Side-chain changes in a minibinder against a cyanobacterial PIN domain protein

The target was a PIN domain-containing protein from Cyanobacteriota.

Target sequence: MYLLDTDHLTILERGGQDAQILLARLSNINPNEVVATTIVTYEEQTRGWLSFMAKSRSLEAQVEAYQKLQQHIVNFCSIPVIGFETPAAAIFQNLKKTYPRLGPMDLKIAAIVIANNATLLTRNMSDFSKIKDLKAEDWTINSP

Starting binder: QKTVFQEMKDALKILPELSLEEFERLLEEFREALIREYGTGDKVAEQNFKFLENVLKNMFKLSQ

All structures and outcomes here were computed, and none was measured in a lab.

1. K50Q, made in helix 3 of the starting binder, was predicted to bind worse. The lysine had lain against target S78 and donated a hydrogen bond to the backbone of target C77. With glutamine the binder could not be placed reliably, so there were no new contacts to compare. Lysine's reach and positive charge may have suited that backbone carbonyl better than a shorter, neutral amide. The starting sequence remained the working design.

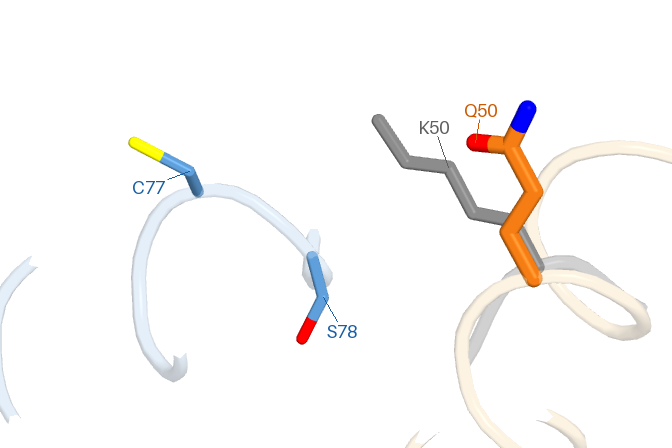
K50Q beside target C77 and S78, with the old side chain in gray, the new one in orange and target residues in blue. Dashes in these pictures mark polar contacts in a single prediction; the discussion ignores those that don't recur across predictions.

2. F51N, also in helix 3, weakened the modelled interaction. The phenylalanine ring had sat among target L4, L12, V35 and I79, while its backbone hydrogen-bonded to that of target S78. The variant had no dependable binding geometry. A small polar amide was probably a poor substitute for a ring that covered so much nonpolar surface, and F51 was retained.

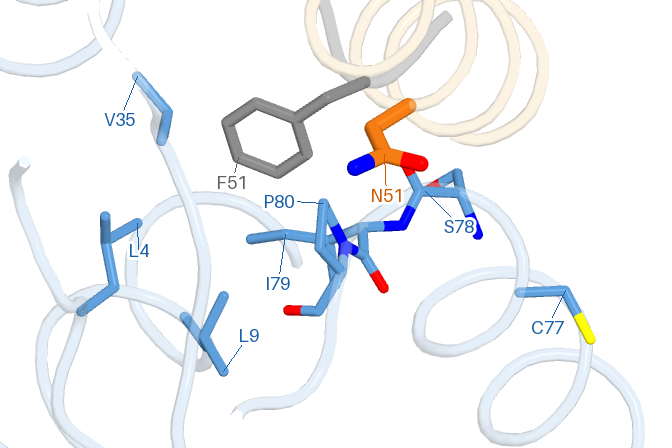
F51N, with the variant laid onto the earlier design's pose, among target L4, L9, V35, C77, S78, I79 and P80.

3. K13Y, in helix 1, was predicted to bind far better. The lysine had made no consistent contact, whereas the tyrosine rested against target Q20, plausibly because a flat ring offers a glutamine more surface than a mobile chain does. Nearby, binder Q6 gained contact with target S27 and a hydrogen bond to target N28, and binder K9 reached target L23. Binder F5 left target P31, and binder M59 left target A19. This became the working design.

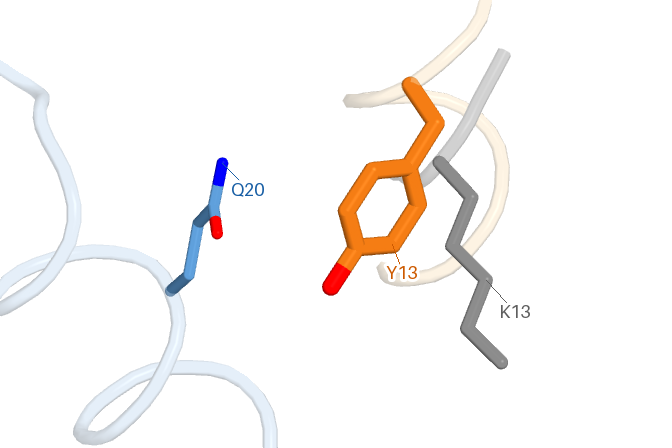
K13Y next to target Q20.

4. Q47A, in helix 3, was disfavored by the calculation. Both glutamine and alanine touched target P80, so the contacts did not explain the difference. Alanine has less surface to offer and no side-chain hydrogen bonding, either of which might have mattered. The working design kept Q47.

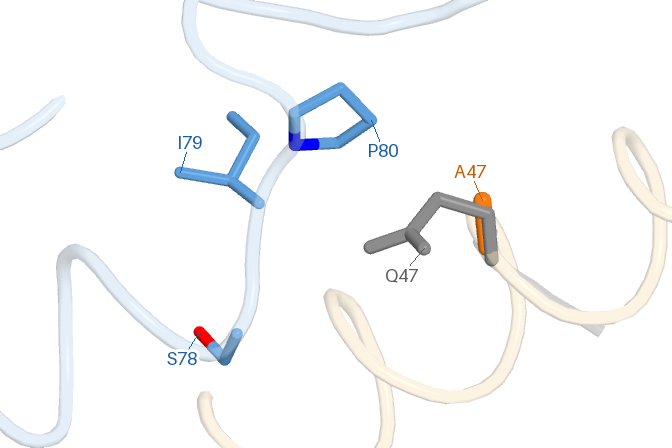
Q47A alongside target S78, I79 and P80.

5. With L52F, in helix 3, the modelled interaction got much stronger. Leucine had only grazed target L23, but phenylalanine settled against L23, L26 and S27 along the target helix. Binder L12 also picked up a contact with target Q20. The larger ring appeared to fill a mostly nonpolar space that leucine had left open, and L52F joined K13Y in the working design.

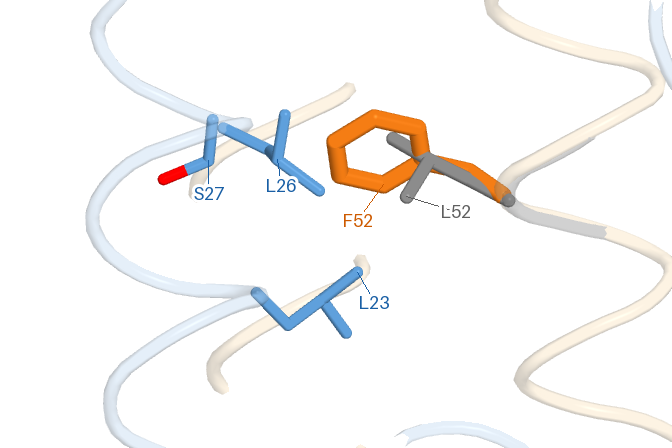
L52F with target L23, L26 and S27.

6. L62V, near the end of helix 3, was predicted to be tolerated, with no clear gain. Leucine had brushed target E13, R14 and G15, and valine still brushed E13 and R14. With so little contact to begin with, a shorter side chain presumably had little to lose. The mutation was not carried forward.

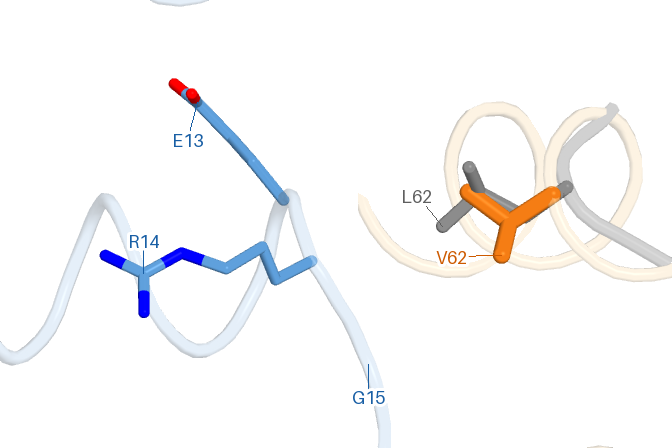
L62V near target E13, R14 and G15.

7. K9E, in helix 1, left predicted binding about the same. Glutamate lay against target L23 and A24 just as lysine had. Those target residues are nonpolar, and the indifference to a charge reversal suggested that the contact came from the hydrocarbon base of the side chain more than from its tip. The working design was unchanged.

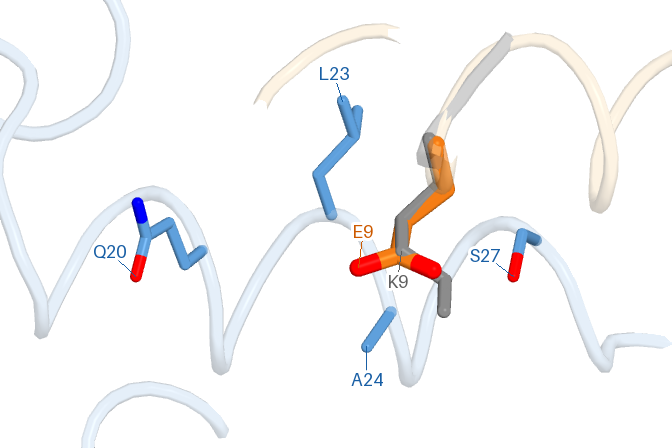
K9E facing target Q20, L23, A24 and S27.

8. F52W was predicted to be severely damaging. Phenylalanine at this helix 3 position had fitted against target L23, L26 and S27, and with tryptophan no trustworthy arrangement of the complex emerged. Taken with the leucine result, this suggested a narrow preference in size and shape, with leucine underfilling the site and the fused rings of tryptophan too bulky for it. F52 stayed.

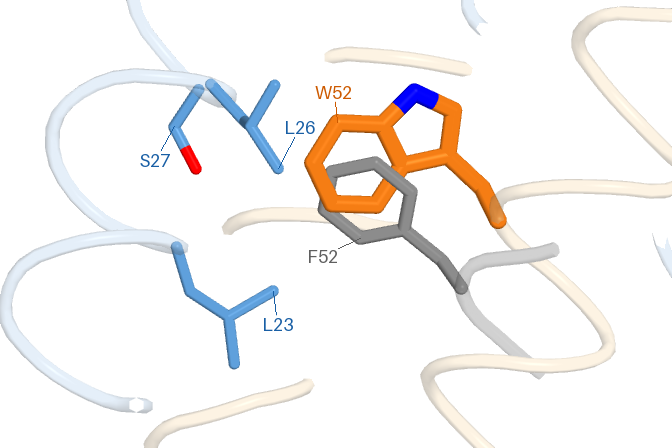
F52W with target L23, L26 and S27.

9. N54S, in helix 3, made little difference to the modelled interaction. Asparagine had touched target S78 and hydrogen-bonded to it and to target N75, while serine kept only the bond to S78. Binder F51 lost its backbone bond to target S78. Binder N58 traded its bonds to target Q71 and N75 for bonds to the backbone of target L12 and E13, and binder M59 met target A19. Gains may have offset losses, and the working design kept N54.

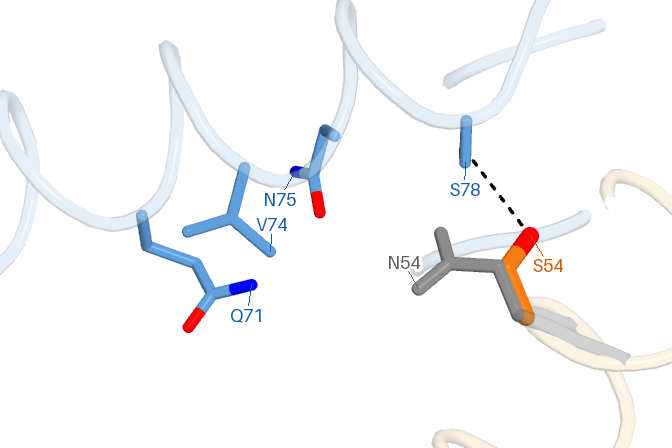
N54S among target Q71, V74, N75 and S78.

10. Y13S was expected to reduce affinity sharply. Serine made no lasting contact where tyrosine had leaned on target Q20, and other helix 1 contacts shifted too. Binder Q6 lost target S27 and N28, binder F5 moved from target S27 to A24 and N28, and binder M8 met target S27. Since neither lysine nor serine had engaged the target here, the ring probably helped to seat the whole helix. Y13 was retained.

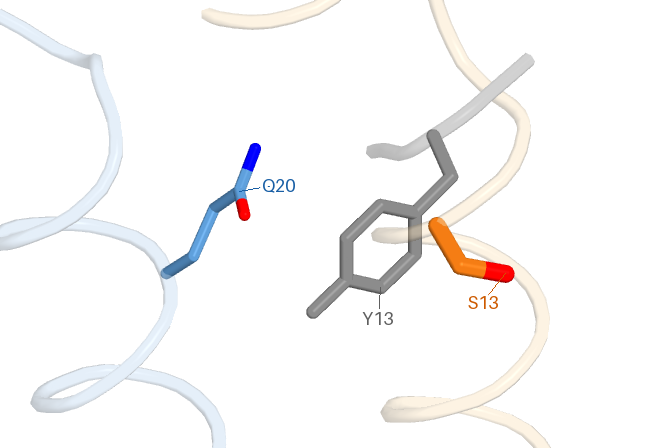
Y13S next to target Q20.

11. The calculation strongly disfavored F5R, early in helix 1. Phenylalanine had rested on target S27, whereas arginine touched and hydrogen-bonded to target N28. Binder Q6 lost its own hold on target S27 and N28, and binder K9 lost target A24. New contacts from binder M8 to target L23 and S27, and from binder N48 to target V35, did not compensate. Arginine seemed to gain its hydrogen bond at a neighbor's expense, and the working design kept F5.

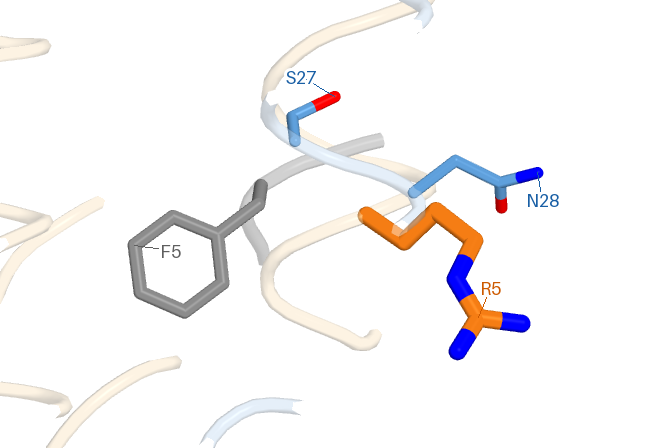
F5R near target S27 and N28, with the old binder laid onto the new pose.

12. K9A was predicted to be advantageous. Alanine touched target L23 and A24, as lysine had, so the contact partners alone did not account for the gain. A methyl group may have been all that this close approach between helices required. Alanine also favors helix formation and lacks the flexible, charged tail that lysine and glutamate share. K9A was added to the working design.

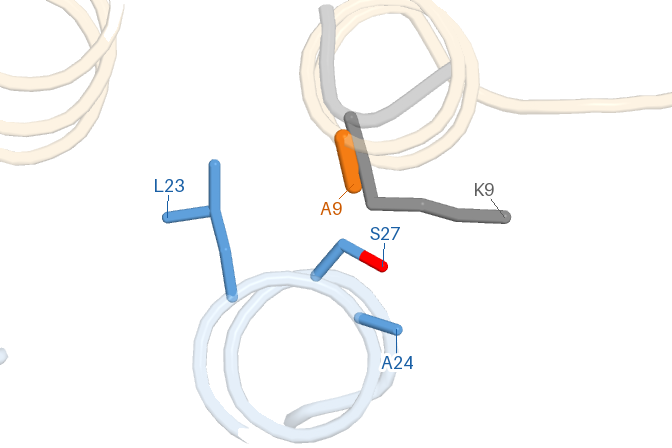
K9A facing target L23, A24 and S27.

13. N54S, now made in the design carrying K9A, was again neutral in the calculation. This time serine only skimmed target S78, and asparagine's hydrogen bonds to target N75 and S78 were gone. Binder Q47 and F51 lost their bonds to the backbone of target S78, while binder N58 gave up target Q71 and bonded to the backbone of target E13. Such exposed hydrogen bonds compete with water, which may be why losing them cost so little. The mutation was not kept.

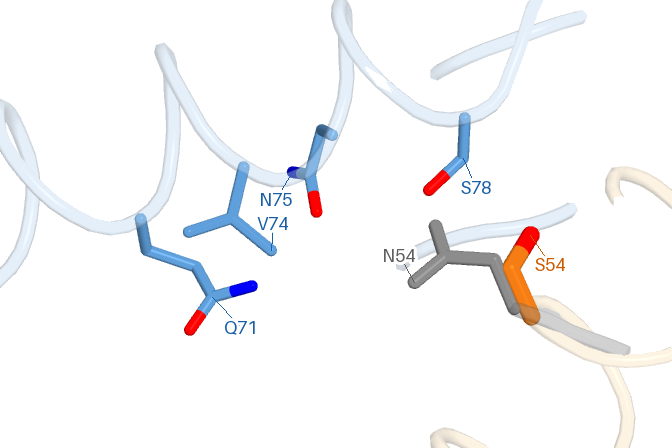
N54S with target Q71, V74, N75 and S78.

14. A9R was predicted to bind worse. Arginine kept the contact with target A24 but exchanged target L23 for S27. Giving up a nonpolar contact while fitting a long, charged chain between the helices was a likely cost, in line with alanine's earlier advantage over lysine. The working design kept A9.

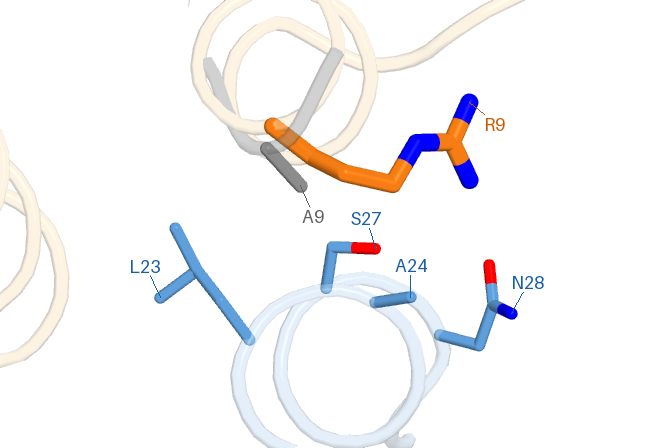
A9R beside target L23, A24, S27 and N28.

15. The modelled interaction got weaker with Q6L, in helix 1. Glutamine had touched target S27 and hydrogen-bonded to target N28, whereas leucine, whose side chain cannot form that bond, lay against target A24. Binder D10 and Y13 gained hydrogen bonds to target Q20, but binder Y38 lost target P31, and binder M59 shifted from target L12 to E13. The polar end of this target helix appeared to suit an amide better, so Q6 stayed.

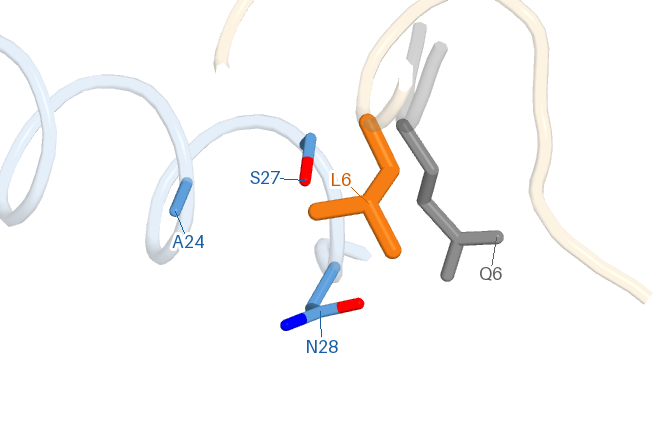
Q6L near target A24, S27 and N28.

16. K61H, late in helix 3, was expected to leave affinity essentially unchanged. Lysine had made only glancing contact with target Q71, and histidine had no regular partner. Like the neighboring position 62, this one seemed too peripheral to matter much. The working design kept K61.

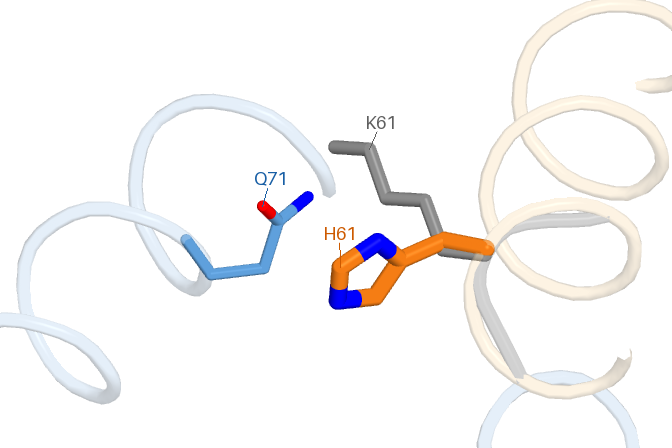
K61H next to target Q71.

17. N54T was predicted to bind about as well as the working design. Threonine stayed against target S78 but lacked asparagine's hydrogen bonds to target N75 and S78. Binder F51 again lost its backbone bond to target S78, and binder M59 moved from target L12 to E13. As with serine, the result suggested that the hydrogen bonds around position 54 added little net benefit. The mutation was not adopted.

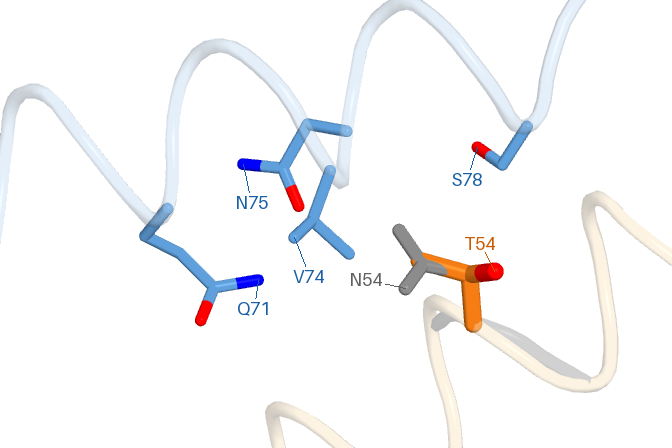
N54T among target Q71, V74, N75 and S78.

The best design overall was design 12, which carried K9A+K13Y+L52F. It was predicted to bind far better than the starting binder, and its interface was modelled with confidence.

Final binder: QKTVFQEMADALYILPELSLEEFERLLEEFREALIREYGTGDKVAEQNFKFFENVLKNMFKLSQ

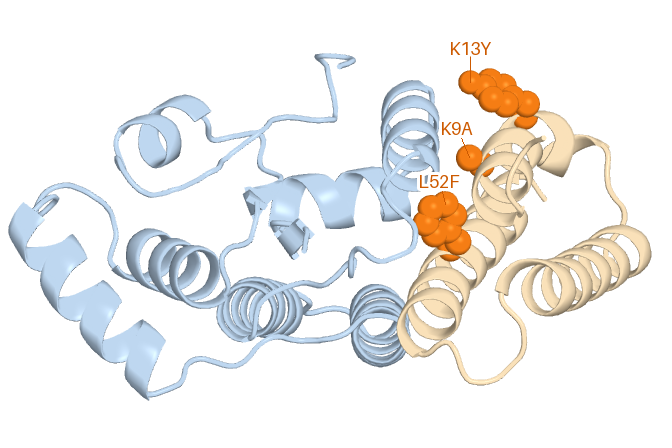
The whole final complex, with the target in pale blue, the binder in pale orange and the side chains of K9A+K13Y+L52F as orange spheres.

The predictions favored a binder with aromatic side chains of suitable size on both helix 1 and helix 3. In helix 3, that meant phenylalanine at position 51 for the nonpolar patch of target L12, V35 and I79, and phenylalanine at 52 for target L23, L26 and S27. In helix 1, it meant tyrosine at 13 against target Q20 and phenylalanine at 5 against target S27, with a small alanine at 9 where the helix passed target L23 and A24.

Around those anchors, the calculation preferred polar side chains with some reach: glutamine at binder position 6 for target N28, glutamine at 47 beside target S78 and P80, and lysine at 50 for the backbone of target C77. Binder N48 also hydrogen-bonded to the backbone of target E33 and V35, and binder V55 touched target L12 and L23, but neither was varied, so their importance was untested. Binder positions 54, 61 and 62 accepted the substitutions tried without predicted benefit or harm.

The predictions argued most strongly against tryptophan or leucine at binder position 52, serine or lysine at 13, and arginine at 5. They also disfavored asparagine at 51, long charged side chains in place of alanine at 9, leucine at 6, alanine at 47 and glutamine at 50. For this target, a well-fitted ring was a better guide to predicted binding than an added hydrogen bond.